# Designing an antibody Fv against Desulfoluna acyl carrier protein

The target is acyl carrier protein from Desulfoluna: MTMEPVNTGDQPGKGFDGDNTIAFRKKEIQEALLEFITRNFMVERSDIKLDLSMIDEGIIDSFGLVEIVTFMESAFDMEVADDDMNRDNFGSVLKIVDYIHRQTDTDIPIRAVT

The starting Fv, numbered sequentially along each chain: VH: QVQLQESGPGLVKPSETLSLTCTVSGGSITSKKVQWGWIRQPPGKGLEWIGSILLEDFTNYNPSLKSRVTISVDTSKNQFSLKMNSMTAADTAVYYCARSSFERDPDSYRLIYAIFGYWGQGTLVTVSS VL: QSALTQPPSVSGAPGQRVAISCTGSSANIGAGNAVHWYQQLPRTAPKLLIYGNNKRPSGVPDRFSGSQSGTSASLVITGLQPEDEADYFCQSYDGSLLAQVFGTGTKVTVL

Co-folded model of the target and the binder:
Amino acid sequence: MTMEPVNTGDQPGKGFDGDNTIAFRKKEIQEALLEFITRNFMVERSDIKLDLSMIDEGIIDSFGLVEIVTFMESAFDMEVADDDMNRDNFGSVLKIVDYIHRQTDTDIPIRAVT
Amino acid sequence: QVQLQESGPGLVKPSETLSLTCTVSGGSITSKKVQWGWIRQPPGKGLEWIGSILLEDFTNYNPSLKSRVTISVDTSKNQFSLKMNSMTAADTAVYYCARSSFERDPDSYRLIYAIFGYWGQGTLVTVSS
Amino acid sequence: QSALTQPPSVSGAPGQRVAISCTGSSANIGAGNAVHWYQQLPRTAPKLLIYGNNKRPSGVPDRFSGSQSGTSASLVITGLQPEDEADYFCQSYDGSLLAQVFGTGTKVTVL
Repeated sequence: MTMEPVNTGDQPGKGFDGDNTIAFRKKEIQEALLEFITRNFMVERSDIKLDLSMIDEGIIDSFGLVEIVTFMESAFDMEVADDDMNRDNFGSVLKIVDYIHRQTDTDIPIRAVT
Repeated sequence: QVQLQESGPGLVKPSETLSLTCTVSGGSITSKKVQWGWIRQPPGKGLEWIGSILLEDFTNYNPSLKSRVTISVDTSKNQFSLKMNSMTAADTAVYYCARSSFERDPDSYRLIYAIFGYWGQGTLVTVSS
Repeated sequence: QSALTQPPSVSGAPGQRVAISCTGSSANIGAGNAVHWYQQLPRTAPKLLIYGNNKRPSGVPDRFSGSQSGTSASLVITGLQPEDEADYFCQSYDGSLLAQVFGTGTKVTVL
């Protein structure tokens, strides 16, 4: 993965409201993740409670979690360490979004995953 | 070489809880690349998947058994366990622990999973008064 | 009944070809879920023979081959040997049962 340091001198408004930039980035991550989950597991968005465990709710199983991790690594150009795969990081959609955000550079575009 | 060995009682009374342990040697139990499962076989009959666990927290159970089954991991001993409540004569079987893996098919790009490549020798559990 | 049905037995003479069917449904093999095959010699644990419909693990002779079409799969043994006498089980995920399912099993007898 090739990343450049963030230099935002040319980008109007980025430093203007840092909290809004973080919220927008997390929303981008969330939308990409939900699109993958709904297409890959053939579930409706209304079936997914963002703050609850998808495994406990019966939306996916442990094999489905492997598919999500594989998607995350490709779509967000990241590596998921074995020790990071726990319920604190993967216990809900919202927790996964927070984990991705902590592990990635916010200026790198989300890659399309086929 | 990864090896799996079941241990536990061979005889369980009706209504009691079965507790089996699988000791893994030659490799770590904590890897996102594999899952650890229990599969049983009644004498002279076919195989039934009981459940699997990914790492320490991510279990998947056969819904026909889910209400009475728990699979757990003890990383300090490199072991995983099966607990099955309310045993009956219908639960008499050889119980196998197994390691499954997955790989991405380079042609279709789909994941091929639940590939049970490593099995313990099996332990017979008889449910009888 | 099992979601994956196999003939109870097949037989062949040494050197012959035998085929074992695994008949499923739109909920399992027909959904595109991969089929794995296991060989179980008498009084032993199952051993992985074929995975991903047609892939052979290291150490499995090339006289074992697998295929899938529609809602069914097939295991073919060519050049049948006496040591091939065993029980054979297919496996696939069933989305209706939400479970890994094994076939009913086929005993191969070498005549």

All structures and binding outcomes here are computed predictions, not measurements.

## The heavy-chain loops around target Ser62 to Glu67

Q: What does heavy-chain Gln35His, in CDR-H1, do to the starting design?

A: It is expected to leave affinity about the same. Like glutamine, histidine hydrogen-bonds to target Ser62 and packs against target Phe63, so it appears to fill the same role. It adds packing on Ser62, while heavy-chain Asn60 loses its hydrogen bond to target Asp61. The starting design remains the current lead.

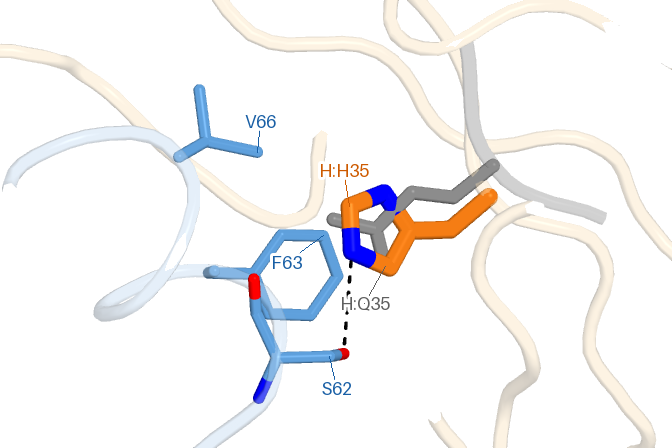
Heavy-chain Gln35His beside target Ser62, Phe63 and Val66, with the old side chain gray, the new one orange and target residues blue. The close-ups each come from a single predicted structure, whose polar contacts are dashed; the text goes by what most predictions agree on, which may be fewer bonds.

Q: What follows from heavy-chain Leu111Pro, in CDR-H3?

A: This change is expected to enhance affinity greatly, and the variant becomes the current lead. Leucine lies against target Val66 and Glu67, whereas proline makes no steady contact. The pose shifts: heavy-chain Gln35 gains a hydrogen bond to target Asp61, and heavy-chain Leu54 and Phe58 reach target Ser62 and Arg87, respectively. Heavy-chain Lys32 lets go of target Glu73, Val80 and Asp82. Proline restricts the backbone, so the benefit may come from loop shape and the new pose.

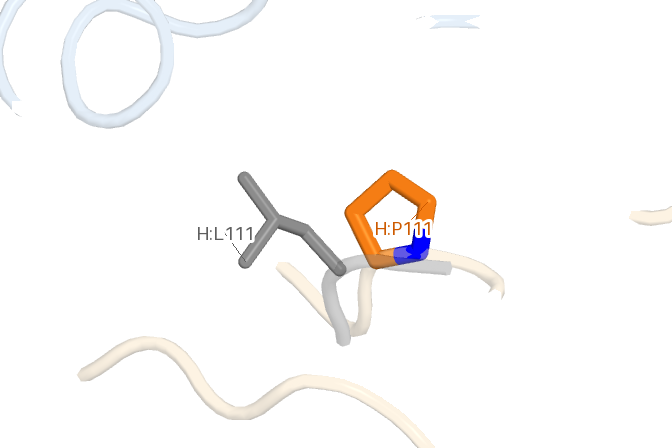
Heavy-chain Leu111Pro, with the old binder laid onto the new pose and no target residue close enough to draw.

Q: How does heavy-chain Phe102Tyr, also in CDR-H3, compare?

A: Little change in affinity is expected, and the current lead stays. Phenylalanine packs against target Phe63 and Glu67, but tyrosine finds no steady partner. Heavy-chain Lys32 recovers its contacts, while heavy-chain Gln35 loses target Asp61 and heavy-chain Phe58 and Thr59 lose target Arg87. These gains and losses may cancel.

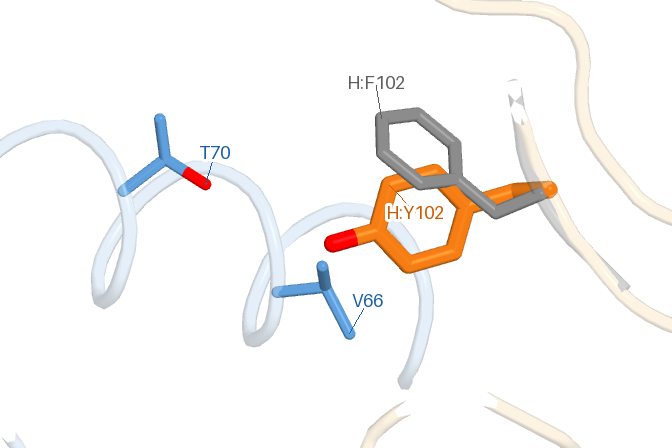
Heavy-chain Phe102Tyr near target Val66 and Thr70, with the old binder laid onto the new pose.

Q: What happens with heavy-chain Asn60Asp, in CDR-H2?

A: A large enhancement of affinity is expected, and this change joins Pro111 in the current lead. Asparagine packs against target Ile55. Aspartate instead sits against target Asp61 and Ser62, hydrogen-bonding to the serine's backbone and side chain. A carboxylate is a good acceptor for both, which may outweigh having another acid nearby. Heavy-chain Lys32 regains target Val80 and Asp82, and heavy-chain Phe58 trades target Arg87 for Ile55, although the bonds from heavy-chain Gln35 to target Asp61 and heavy-chain Thr59 to target Arg87 disappear.

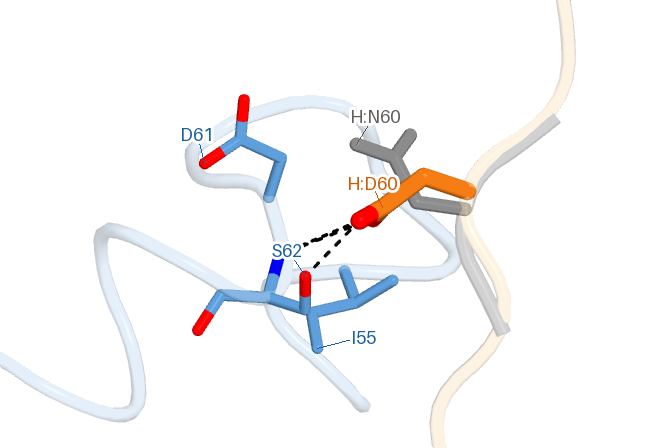
Heavy-chain Asn60Asp beside target Ile55, Asp61 and Ser62, with the old binder laid onto the new pose.

Q: How does heavy-chain Pro111Phe fare?

A: It is expected to reduce affinity and is not kept. Proline only grazes target Glu67, while phenylalanine packs against target Thr70. However, heavy-chain Arg104 loses its salt bridge to Glu67, and light-chain Tyr93 and Leu98 lose their packing on target Asp61 and Gly58. Both leucine and phenylalanine touch more of the target than proline yet fare worse, suggesting that loop shape matters more here.

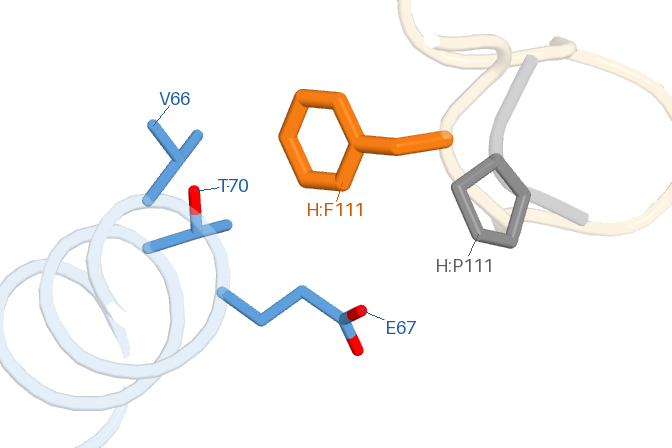
Heavy-chain Pro111Phe near target Val66, Glu67 and Thr70.

Q: And heavy-chain Asp60Leu?

A: Affinity is expected to fall sharply, so Asp60 stays. Leucine's side chain cannot hydrogen-bond to target Ser62 and rests against target Ile55, as asparagine did. The pose shifts, with heavy-chain Lys32 leaving target Val80 and Asp82 for Val66. Together, the residues tried at position 60 suggest that the bonds to Ser62 are worth more than packing on Ile55.

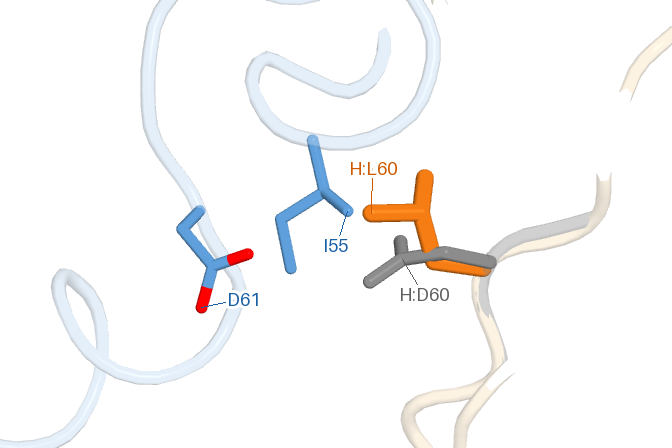
Heavy-chain Asp60Leu near target Ile55 and Asp61, with the old binder laid onto the new pose.

Q: What is the effect of heavy-chain Ser100Val, in CDR-H3?

A: The variant is expected to have reduced affinity and is set aside. Serine has no steady target contact, and valine merely brushes target Phe63. The salt bridge from heavy-chain Arg104 disappears, light-chain Tyr93 releases target Asp61, and heavy-chain Asp60 sits close to that like charge. The branched side chain may disturb the loop's fit.

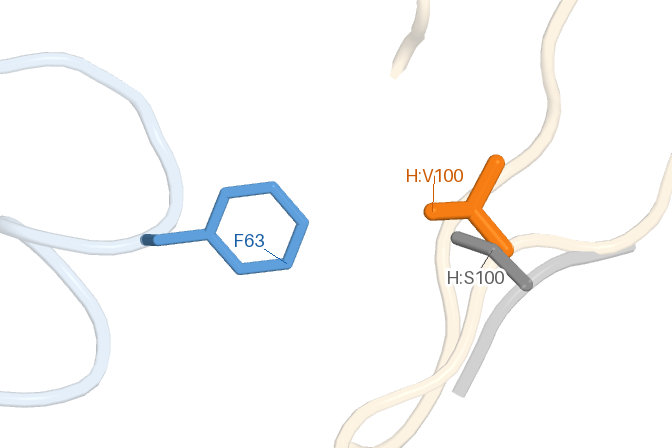
Heavy-chain Ser100Val near target Phe63.

Q: What does heavy-chain Phe102Tyr do with Asp60 present?

A: Affinity is expected to hold about steady, and the current lead keeps Phe102. In this setting either ring packs against target Val66, so the added hydroxyl seems tolerated without contributing anything.

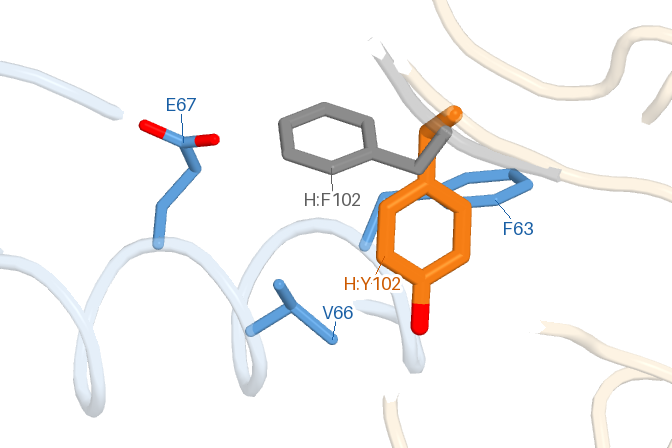
Heavy-chain Phe102Tyr beside target Phe63, Val66 and Glu67.

Q: What comes of heavy-chain Arg104Tyr, in the same loop?

A: Reduced affinity is expected, so Arg104 remains. Arginine forms a salt bridge with target Glu67, whereas neutral tyrosine makes no steady contact. Light-chain Tyr93 and Leu98 also lose their contacts, so the missing charge pair may be only part of the cost.

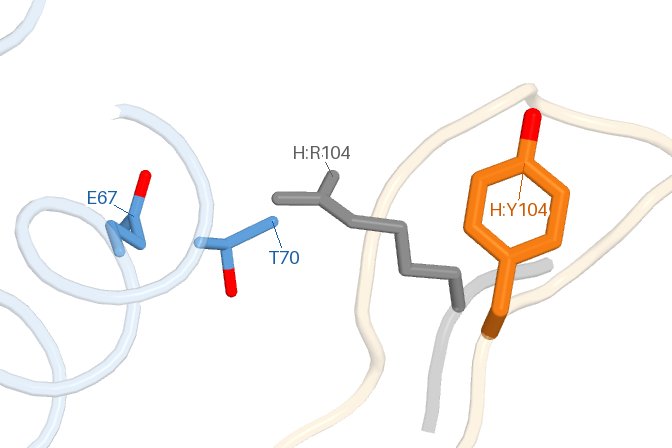
Heavy-chain Arg104Tyr near target Glu67 and Thr70.

## The target surface around Ile55 and Gly58

Q: How does heavy-chain Phe58Tyr, in CDR-H2, turn out?

A: It is expected to reduce affinity greatly and is dropped. Phenylalanine nestles among target Ile55, Leu65, Met85, Asn86 and Phe90. This mostly nonpolar pocket may have no room or partner for a hydroxyl, but the variant's placement on the target is too uncertain to confirm that.

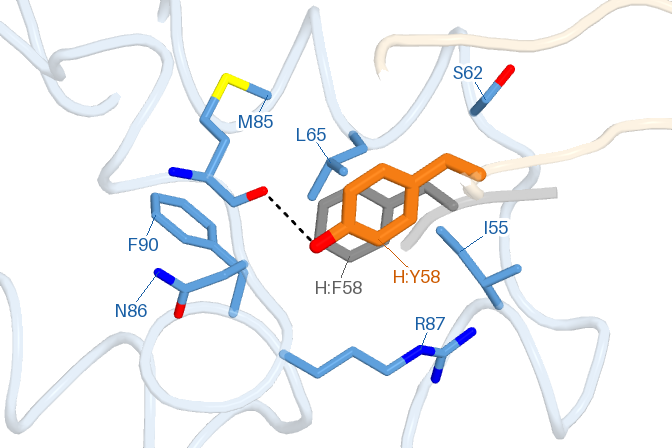
Heavy-chain Phe58Tyr with target Ile55, Ser62, Leu65, Met85, Asn86, Arg87 and Phe90.

Q: What about light-chain Leu98Val, in CDR-L3?

A: This change is expected to lower affinity, leaving the current lead in place. Leucine lies against target Gly58, which the shorter valine apparently cannot reach. The heavy-chain Arg104 salt bridge and light-chain Tyr93 hydrogen bond are also lost, and heavy-chain Asp60 sits near the like charge of target Asp61.

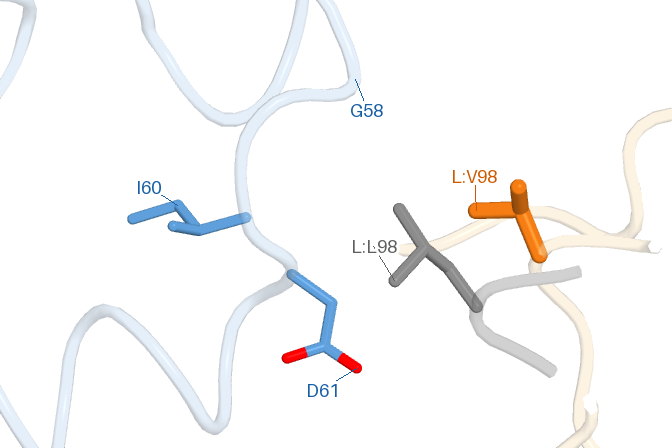
Light-chain Leu98Val near target Gly58, Ile60 and Asp61.

## The target surface around Asp82 and Met85

Q: How does heavy-chain Lys32Asn, in CDR-H1, affect the design?

A: A steep reduction in affinity is expected, and Lys32 is retained. Lysine forms salt bridges with target Glu73 and Asp82, hydrogen-bonds to the backbone of target Val80, and packs against Asp82 and Met85. Asparagine only skims target Val66, probably lacking both the reach and the charge for this acidic patch.

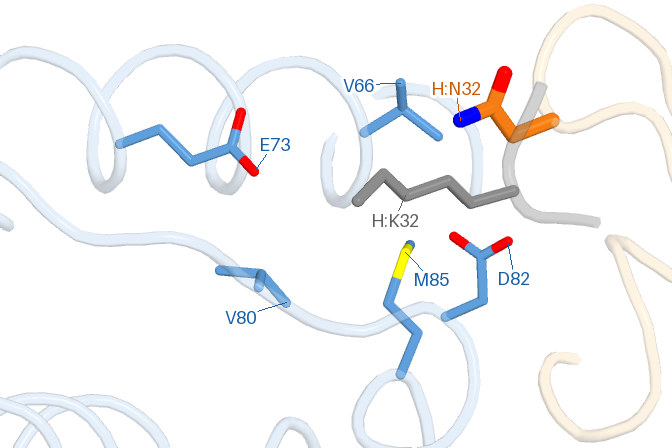
Heavy-chain Lys32Asn with target Val66, Glu73, Val80, Asp82 and Met85.

Q: What results from heavy-chain Leu55Tyr, in CDR-H2?

A: The change is expected to reduce affinity substantially and is not carried forward. Tyrosine keeps leucine's packing on target Met85 and adds packing and a hydrogen bond with target Asp82. Yet light-chain Tyr93 and Leu98 lose their contacts, and heavy-chain Asp60 lies close to the like-charged target Asp61. The larger ring may gain locally while unsettling the wider interface.

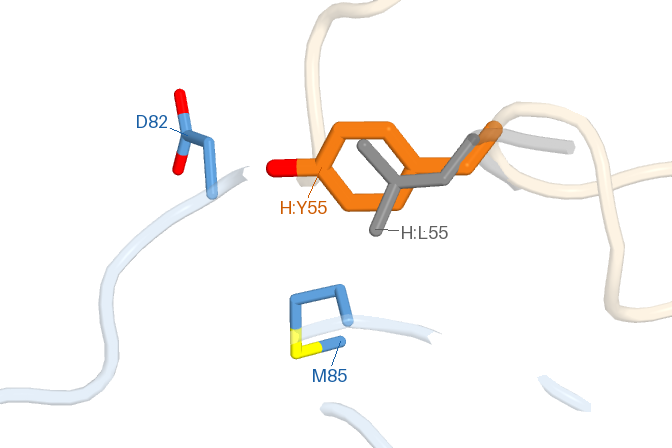
Heavy-chain Leu55Tyr beside target Asp82 and Met85.

Q: Where does heavy-chain Thr30Asn, in CDR-H1, leave the design?

A: Expected affinity is about the same, so the current lead stands. Threonine makes slight contact with target Asp82, while asparagine hydrogen-bonds to target Asp83. Heavy-chain Leu54 gains packing on target Met85, but heavy-chain Arg104 and light-chain Leu98 lose their contacts, perhaps offsetting the gains.

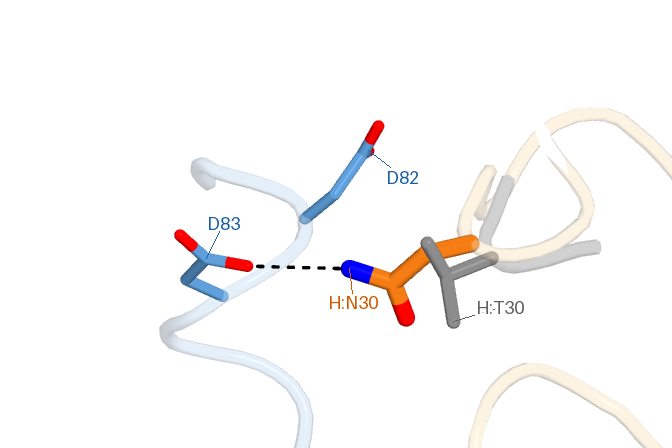
Heavy-chain Thr30Asn near target Asp82 and Asp83.

## The whole interface

The best design carries heavy-chain Leu111Pro and Asn60Asp. Its interface is modelled with confidence, and it is expected to have much higher affinity than the starting design.

Its sequence is: VH: QVQLQESGPGLVKPSETLSLTCTVSGGSITSKKVQWGWIRQPPGKGLEWIGSILLEDFTDYNPSLKSRVTISVDTSKNQFSLKMNSMTAADTAVYYCARSSFERDPDSYRPIYAIFGYWGQGTLVTVSS VL: QSALTQPPSVSGAPGQRVAISCTGSSANIGAGNAVHWYQQLPRTAPKLLIYGNNKRPSGVPDRFSGSQSGTSASLVITGLQPEDEADYFCQSYDGSLLAQVFGTGTKVTVL

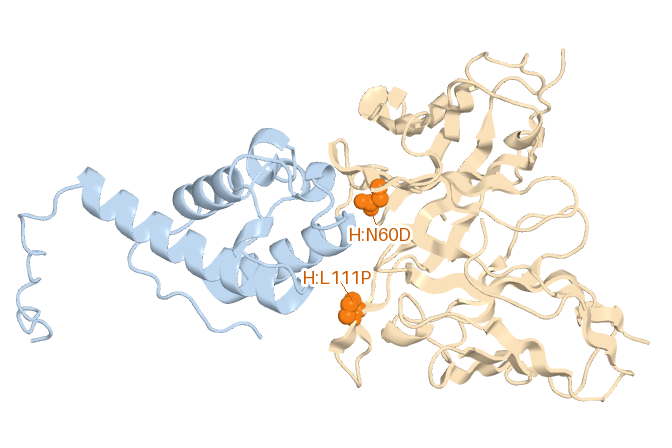
The final complex, with the target pale blue, the binder pale orange and side chains that differ from the start as orange spheres.

The predictions favor a binder with phenylalanine at heavy-chain 58 for the target's nonpolar pocket, aspartate at heavy-chain 60 to accept hydrogen bonds from target Ser62, and proline at heavy-chain 111, probably for loop shape. They also favor long, positive side chains facing the target's acids: heavy-chain Lys32 for Glu73 and Asp82, and heavy-chain Arg104 for Glu67. Leucine suits heavy-chain 55 against target Met85 and light-chain 98 against target Gly58.

Heavy-chain Tyr113 and Ala114 against target Phe63, heavy-chain Asp57 at target Arg87, and light-chain Tyr93 at target Asp61 also contribute contacts, though none was varied. Heavy-chain 30, 35 and 102 tolerate the similar residues tried.

The predictions argue against a hydroxyl on heavy-chain Phe58, leucine at heavy-chain 60, added bulk at heavy-chain 55, 100 or 111, neutral replacements for heavy-chain Lys32 or Arg104, and shortening light-chain Leu98. A new local contact tends to help only when the rest of the interface holds.